Editing an antibody against the Shewanella Rho-binding antiterminator

The binder, an antibody Fv, covers a helical face of the Rho-binding antiterminator from Shewanella and reaches onto neighboring strands and loops. This surface mixes acidic, basic and hydrophobic side chains. Every structure and every effect on binding described here comes from computer prediction, not from measurement.

Target sequence: MKQSEEQNILACEYHDYIEIICLYRYNVTITLTDNRLIQGQFHTTGFTTHQQHKYEVIKGFDDNQHPIEVKLTEIVKIDVNNQNAQFSSVRFDL

Starting binder: VH: QVQLVESGGGVVQPGRSLRLSCAASGFTFSDYFMHWVRQAPGKGLEWVAVMAARSSVKDYVDSVKGRFTISRDNSKNTLYLQMNRLRAEDTAVYYCARDSYFTTVVSGVLEFGGLDVWGQGTTVTVSS VL: DIQMTQSPSSLSASVGDRVTITCRASQGISNDLGWYQQKPGKAPKRLIYAVSNLDSGVPSRFSGSGSGTEFTLTISSVQPEDFVTYYCLQGRELPWTFGGGTKVEIK

Predicted complex (target, then binder):
């Protein structure tokens, strides 16, 4: 389980991947810590407050055009579905 | 009062280098992607480069790739453009601009904001 | 790369006229289109983002419309301060590209 520490620091390398998918608006599949899959396109980052703590999120739309947010700390893996993308897959581990 | 102020322009010979700076104030600089846009004398606007907010992610217009390097120092609230091997066609006013990509979703819609804050520009003249 | 064709390159108008400026994208850009105003010797200023949303402080005589590949900036009753240059910008994909500009001149 990669969430046991109140670690709010995402390694700089993983921030690269987050900002790449937002900059180029890639179509991605995100695997969450609870094994859910989210398919969509993310356009920006931001913050959300939960239990008086701020968490960094990515914001976008799922494949049904519904708005979604994903907390960065809940991401296990990002798979990029686009051809000729700067990366095809990245796994977040701690 | 959100503000961007460019500096570092000047007159240089072809093949030389210049480093432009853009000082940001009045907002959380590290939350925003930042851009350089240039305008040659009497001409239109040309997008040059973008720098991501907290990572090393960046991209450029083809005509400057390999010669220009965009960078930032979030601890100094400053964006940079290192311009090497300058050519006459690089002569322009250089603007830094803030990307207004949305940090919040309004009415369930994520919208393109473009460049909402611009500096006054700094002039680069490349002539022999 | 997405080409933005802006027309006309210049136009003449009298105060009070309705002015229409058009940008056409070489491929679909959804609503990722903004309009910018530039006064001589000054930096550009955002007028409109996402096709039709007026930036804060922009007079209501400005409006934007369009979608996909065809976009229009309208000034319903042009004022003396509006005789300047206008640019569209697409932000759908990198490199971002501006239209060639439209200079609005007093007749």
């Amino acid at each position: 389980m990669k969430q046991s520490e109140e670690q709010n620091i995402l390694a700089c390398e993983y921030h690269d991947y987050i900002e790449i998918i937002c900059l180029y608006r890639y179509n991605v599949t995100i695997t969450l810590t609870d094994n859910r899959l989210i398919q969509g396109q993310f356009h920006t980052t931001g913050f959300t407050t939960h239990q008086q703590h701020k968490y960094e999120v990515i914001k976008g739309f799922d494949d049904n055009q519904h708005p979604i947010e994903v907390k960065l700390t809940e991401i296990v893996k990002i798979d990029v579905n686009n051809q000729n993308a700067q990366f095809s897959s990245v796994r977040f581990d701690l | 009062q959100v503000q961007l102020v460019e500096s570092g322009g000047g007159v240089v010979q072809p093949g030389r280098s210049l480093r432009l700076s853009c000082a940001a104030s009045g907002f959380t600089f590290s939350d925003y992607f930042m851009h350089w846009v240039r305008q040659a004398p009497g001409k239109g606007l040309e997008w040059v480069a973008v720098m991501a907010a907290r990572s090393s992610v960046k991209d450029y217009v083809d005509s400057v790739k390999g010669r220009f390097t965009i960078s930032r120092d979030n601890s100094k609230n400053t964006l940079y453009l290192q311009m090497n091997r300058l050519r006459a066609e690089d002569t322009a006013v250089y603007y830094c601009a803030r990307d207004s990509y949305f940090t919040t979703v309004v009415s369930g819609v994520l919208e393109f904001g473009g460049l909402d804050v611009w500096g006054q520009g700094t002039t680069v003249t490349v002539s022999s | 790369d997405i080409q933005m064709t802006q027309s006309p390159s210049s136009l003449s108008a009298s105060v009070g006229d309705r002015v229409t400026i058009t940008c056409r994208a070489s491929q679909g850009i959804s609503n990722d289109l903004g309009w910018y105003q530039q006064k001589p010797g000054k930096a550009p200023k955002r007028l409109i983002y996402a096709v039709s949303n007026l930036d804060s402080g922009v007079p209501s005589r400005f409006s934007g419309s369009g979608s996909g590949t065809e976009f229009t900036l309208t000034i319903s009753s042009v004022q003396p301060e509006d005789f300047v240059t206008y640019y569209c910008l697409q932000g759908r994909e990198l490199p971002w590209t501006f239209g060639g500009g439209t200079k609005v001149e007093i007749k």

Binder residues are labeled HC (heavy chain) or LC (light chain) and numbered sequentially along each chain; unlabeled residues belong to the target. Each mutant is made from, and compared with, the best design so far, called the reference.

If the starting binder is given HC A52D, HC D59Y and HC F102Y, it is predicted to bind far worse. HC Ala52 packs against Glu19, HC Asp59 hydrogen-bonds to Tyr24, and HC Phe102 grazes Thr44 and Thr45. The mutant has no reliable pose. An aspartate beside Glu19 may be repelled, although the edits cannot be judged separately. The reference stays.

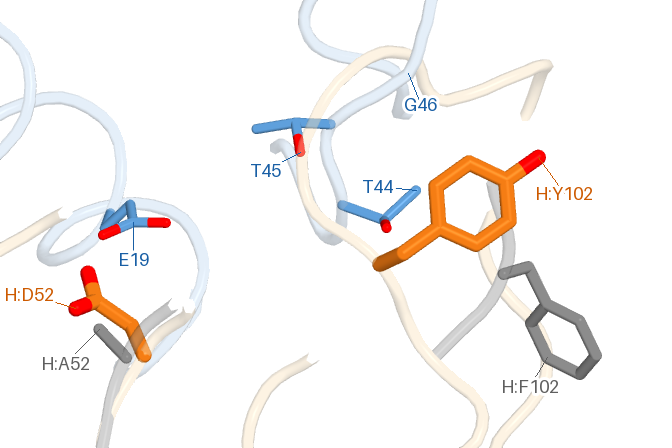
HC A52D and HC F102Y are laid onto the earlier pose near Glu19, Thr44 and Thr45, with old side chains gray, new ones orange and target residues blue. The close-ups each come from a single predicted structure, whose polar contacts are dashed; the text counts only contacts that most of the models share.

What HC S55F, HC V57N and HC Y101V do to predicted binding is weaken it. HC Ser55 hydrogen-bonds to Glu19, HC Val57 lies against Asp16 and Ile20, and HC Tyr101 rests on Thr44. The model cannot place this mutant with confidence. Crowding by phenylalanine or lost packing at the other sites could be responsible, and the edits are dropped.

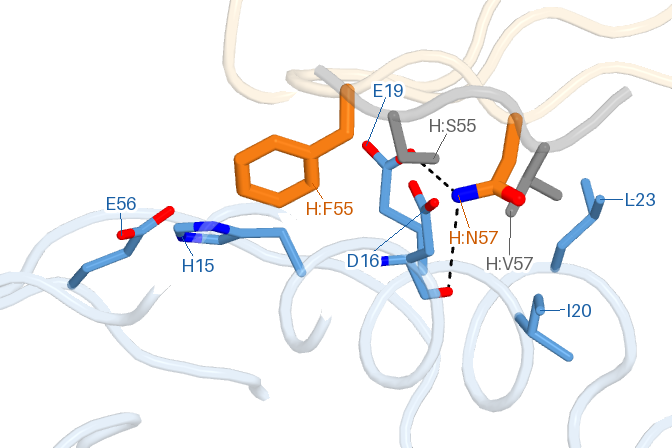
HC S55F and HC V57N appear with His15, Asp16, Glu19 and Ile20.

The next mutant carries HC Y101F, HC V109T and LC S30I, and its predicted hold is tighter. Without its hydroxyl, the HC 101 ring in CDR-H3 trades Thr44 for packing against Arg25. HC Thr109 makes a faint new contact with Phe61, while LC 30 has no steady partner before or after. A less polar ring may settle more easily here, though the gain belongs to the set. This mutant becomes the reference.

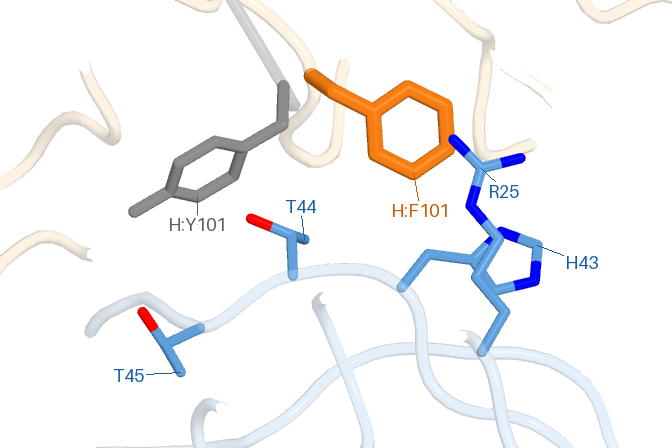
HC Y101F is shown with Arg25, His43, Thr44 and Thr45.

Given HC T103S, HC F112L and LC R92Q, the binder is expected to bind about the same. HC 103 loses its packing on Lys59, and HC 112 shifts a light touch from Arg25 to Phe61. LC Gln92 removes a positive charge from beside Arg25. Gains and losses may cancel, and the reference is unchanged.

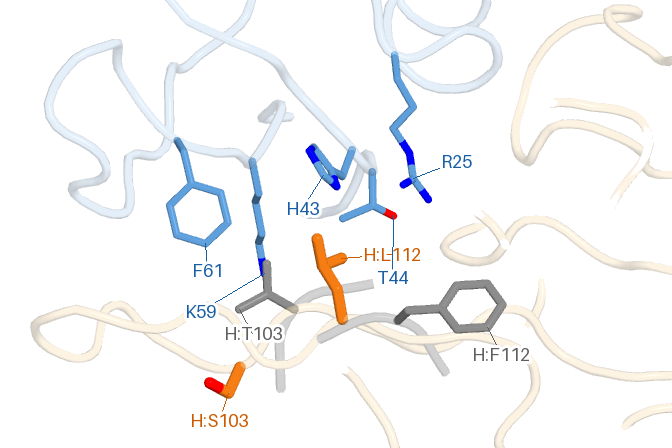
HC T103S and HC F112L appear with Arg25, Lys59 and Phe61.

The expected effect of HC F33Q, HC V50L and LC L94D is to weaken binding greatly. All three original side chains pack against Leu23, with HC Phe33 also covering Glu19 and LC Leu94 covering Tyr24. No dependable pose remains. Polar and charged replacements probably suit this hydrophobic patch poorly, and the mutant is discarded.

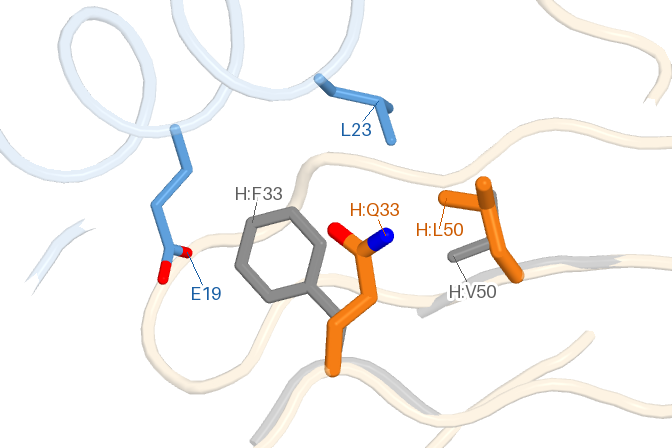
HC F33Q and HC V50L are laid onto the earlier pose beside Glu19 and Leu23.

With HC F112L alone, the modeled hold is looser. The phenylalanine only brushes Arg25, whereas the leucine packs against His43 and Phe61, and HC Phe33 gains Cys22. These contacts do not explain the loss. Since the same edit was part of a neutral set earlier, its companions may have compensated. HC Phe112 stays.

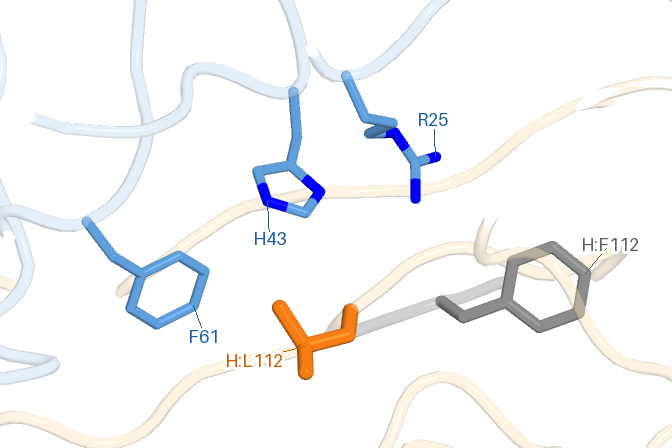
HC F112L is shown with Arg25, His43 and Phe61.

If the binder receives HC T104D, HC G108D and LC R92Q, it is predicted to bind better. HC Asp104 now just reaches Pro67, and HC Asp108 packs against it where glycine barely made contact. LC Gln92 again removes the like charge near Arg25. Elsewhere, HC Phe33 gains Cys22, HC Val57 gains Leu23, and HC Arg54 hydrogen-bonds to Thr45. Fuller loop contact and less repulsion may both help. All three edits enter the reference.

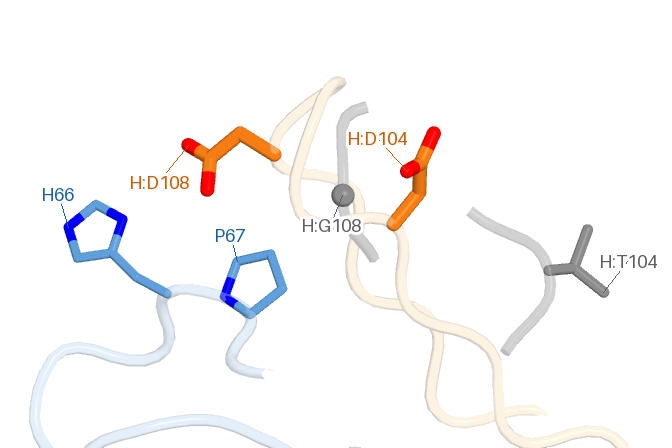
HC T104D and HC G108D appear beside His66 and Pro67.

What HC D31L, HC V57S and HC D59Y do to predicted binding is leave it about as it is. HC 31 loses faint contacts with Thr44, Thr45 and Phe47. HC Ser57 keeps only a trace of valine's broad contact with the helix, and HC Tyr59 packs on Tyr24 without the hydrogen bond. The pose shifts, and new packing, including LC Ile30 on Phe61, may offset these losses. The reference is retained.

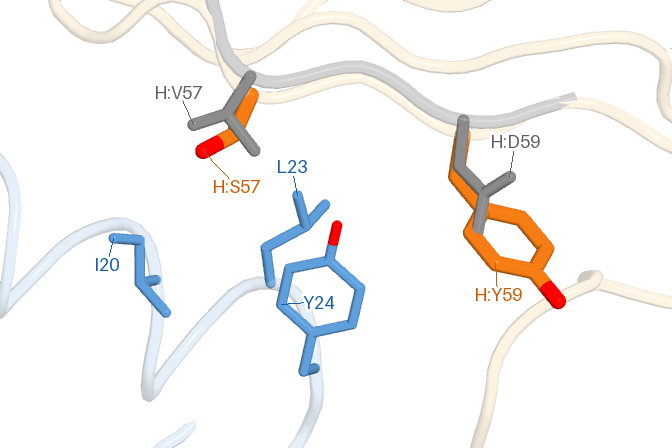
HC V57S and HC D59Y appear near Ile20, Leu23 and Tyr24, with the old binder laid onto the new pose.

Under HC T103S alone, the computed hold is neither tighter nor looser. Threonine packs against Gly60 and Pro67, while serine only skims them and Lys59. The methyl group apparently contributes little, and the edit is not adopted.

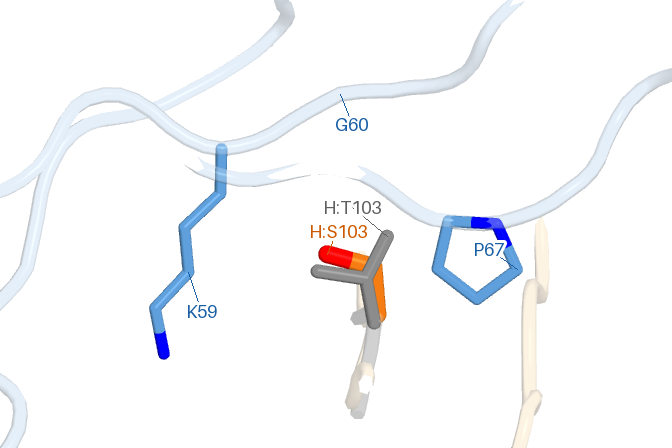
HC T103S is shown with Lys59, Gly60 and Pro67.

A binder given HC A52K, HC V57K and HC T103E is expected to bind much worse. HC Ala52 and HC Val57 lie against the helix around Glu19, and HC Thr103 against Gly60 and Pro67. The mutant finds no convincing pose. Lysines might seem to complement Asp16 and Glu19, but long charged chains may not fit such close quarters. The reference stands.

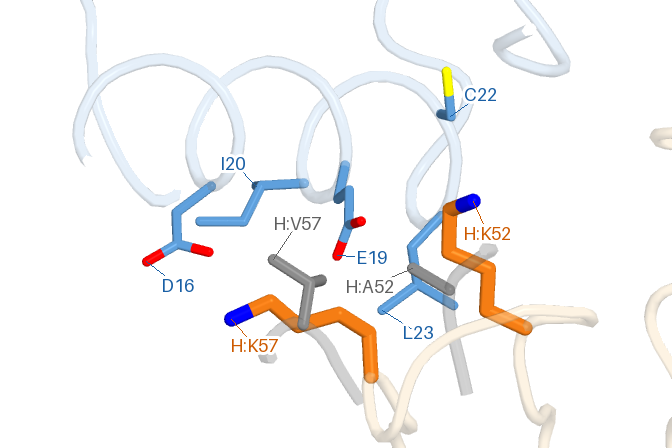
HC A52K and HC V57K appear with Asp16, Glu19, Ile20 and Leu23.

Together, HC F33N, HC D104K and LC L94I are predicted to weaken binding sharply. HC Phe33 covers Glu19, Cys22 and Leu23, but asparagine barely reaches the helix. HC Lys104 loses the touch on Pro67, while LC Ile94 preserves packing on Leu23 and Tyr24. The backbone hydrogen bonds from HC Ala53 and HC Arg54 to Glu19 also disappear. Losing the ring is a plausible but unproven cause, and the edits are dropped.

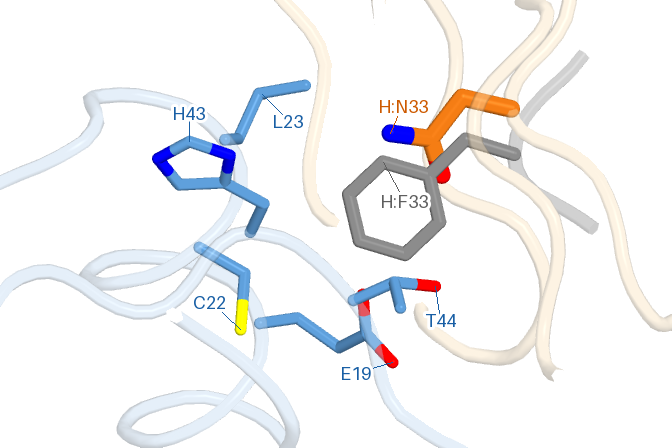
HC F33N is shown with Glu19, Cys22 and Leu23.

With HC D31T, HC D59Y and HC F101L, the expected hold is far looser. In the reference, HC Phe101 now spans His43, Thr44, Gly60 and Phe61. Leucine keeps only Thr44, adding a backbone hydrogen bond, and the pose shifts. HC 31 and HC 59 lose the same contacts as in the neutral mutant that altered both, which casts suspicion on the missing ring. Nothing is carried forward.

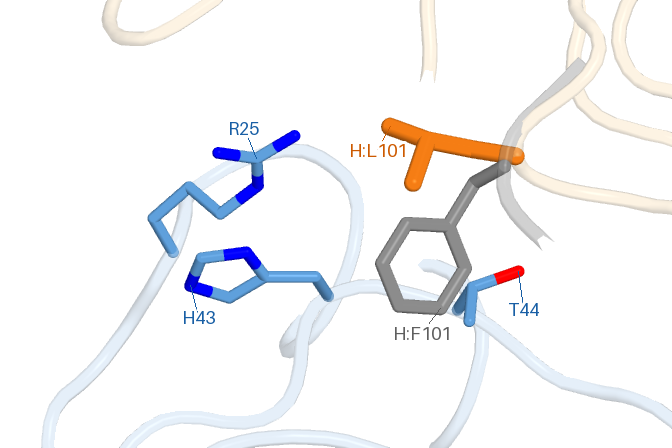
HC F101L appears near Arg25, His43 and Thr44, with the old binder laid onto the new pose.

If the binder takes HC V50K, HC R54E and LC N31T, it is predicted to bind far worse. HC Val50 packs on Leu23; HC Arg54 bonds to Glu19 and Thr45, lies on Phe47 and forms a salt bridge with Glu56; LC Asn31 grazes Gln65. The mutant cannot be placed reliably. A charge against Leu23 and a glutamate among acids could each be costly. The reference stays.

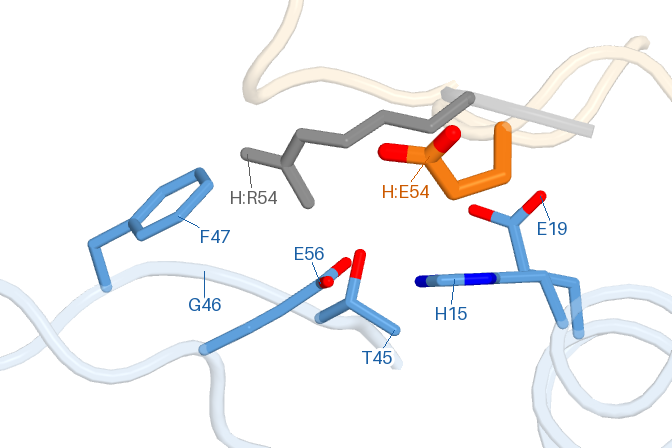
HC R54E is laid onto the earlier pose near Glu19, Thr45, Phe47 and Glu56.

What HC D31S, HC F101Y and LC V51A do to modeled binding is weaken it greatly. HC 31 again loses its faint contacts, and LC 51 has no steady partner either way. The restored HC Tyr101 packs only on Thr44, while HC Thr103 and HC Val105 lose Pro67. The hydroxyl may keep the ring from seating and so displace the loop, consistent with the earlier gain that included HC Y101F. HC Phe101 is kept.

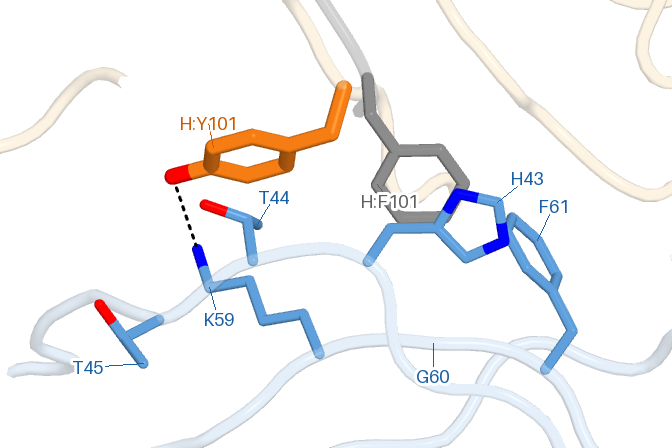
HC F101Y is shown with His43, Thr44, Gly60 and Phe61.

The edit HC S55D gives a tighter predicted hold. Serine in this CDR-H2 position packs on His15 and hydrogen-bonds to Glu19, yet aspartate has no steady target contact. Instead, HC Arg54 packs against His15 and Glu19 while losing its bond to Thr45, and HC Phe33 moves from Glu19 to Thr44. The benefit therefore seems indirect, perhaps through the shape of the loop. This mutant becomes the reference.

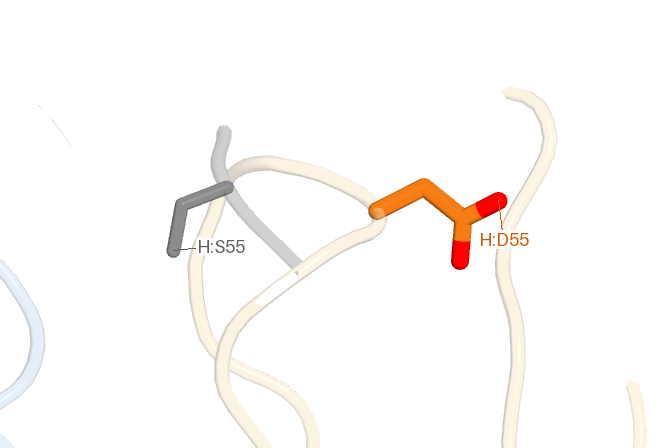
HC S55D is shown with the old binder laid onto the new pose and no target residue near enough to draw.

Given HC D31I, HC D59V and LC G91L, the binder is expected to bind much worse. HC Asp31 lightly touches the strand around Thr45, HC Asp59 bonds to Tyr24, and the LC Gly91 backbone bonds to Arg25. No trustworthy pose emerges. Leucine may not fit where glycine approaches Arg25, though valine at HC 59 could also contribute. The edits are discarded.

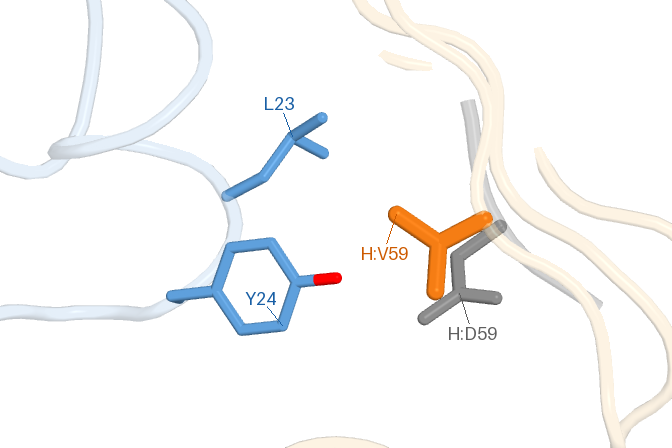
HC D59V appears with Leu23 and Tyr24.

The predicted effect of HC S100P is to weaken binding severely. Serine has no steady target contact, and proline barely meets Thr44. The pose shifts, however: HC Phe33 trades Cys22 and Thr44 for Glu19, HC Phe101 gains Cys22, and HC Ala53 loses its backbone bond to Glu19. Proline restricts the backbone and probably reshapes CDR-H3. The reference stands.

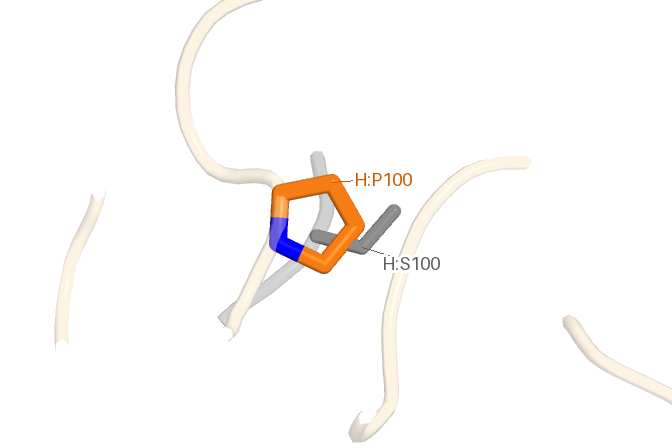
HC S100P is shown with the old binder laid onto the new pose and no target residue within drawing range.

The best design overall carries HC S55D, HC Y101F, HC T104D, HC G108D, HC V109T, LC S30I and LC R92Q. It is predicted to bind far better than the start, with a confidently modeled interface.

Final binder: VH: QVQLVESGGGVVQPGRSLRLSCAASGFTFSDYFMHWVRQAPGKGLEWVAVMAARDSVKDYVDSVKGRFTISRDNSKNTLYLQMNRLRAEDTAVYYCARDSFFTDVVSDTLEFGGLDVWGQGTTVTVSS VL: DIQMTQSPSSLSASVGDRVTITCRASQGIINDLGWYQQKPGKAPKRLIYAVSNLDSGVPSRFSGSGSGTEFTLTISSVQPEDFVTYYCLQGQELPWTFGGGTKVEIK

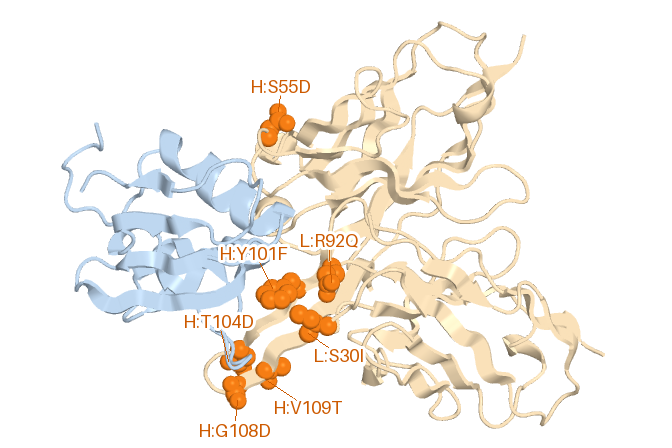
The whole final complex shows the target pale blue, the binder pale orange and the changed side chains as orange spheres.

Against this target, the predictions favor hydrophobic cover for Leu23 and its neighbors, supplied by HC Phe33, HC Val50, HC Val57 and LC Leu94. They favor a small HC Ala52 beside Glu19, backbone hydrogen bonds to that glutamate from HC Ala53 and HC Arg54, and aspartate at HC 55. Phenylalanine is preferred at HC 101 and HC 112, against His43 and Phe61. Farther along CDR-H3, HC Val105 covers Pro67 and HC Asp108 hydrogen-bonds to His66. Arg25 is met by a salt bridge from LC Asp32 and the backbone of LC Gly91, with neutral glutamine at LC 92. HC 31, HC 57, HC 59 and HC 103 tolerate some substitutions.

The clearest edits to avoid are HC S100P and HC F112L, each predicted to be unfavorable alone. Combined edits also argue, less directly, against charged or polar replacements at HC 33, HC 50 and LC 94, charge at HC 52, an acid at HC 54, tyrosine or leucine at HC 101, and bulk at LC 91.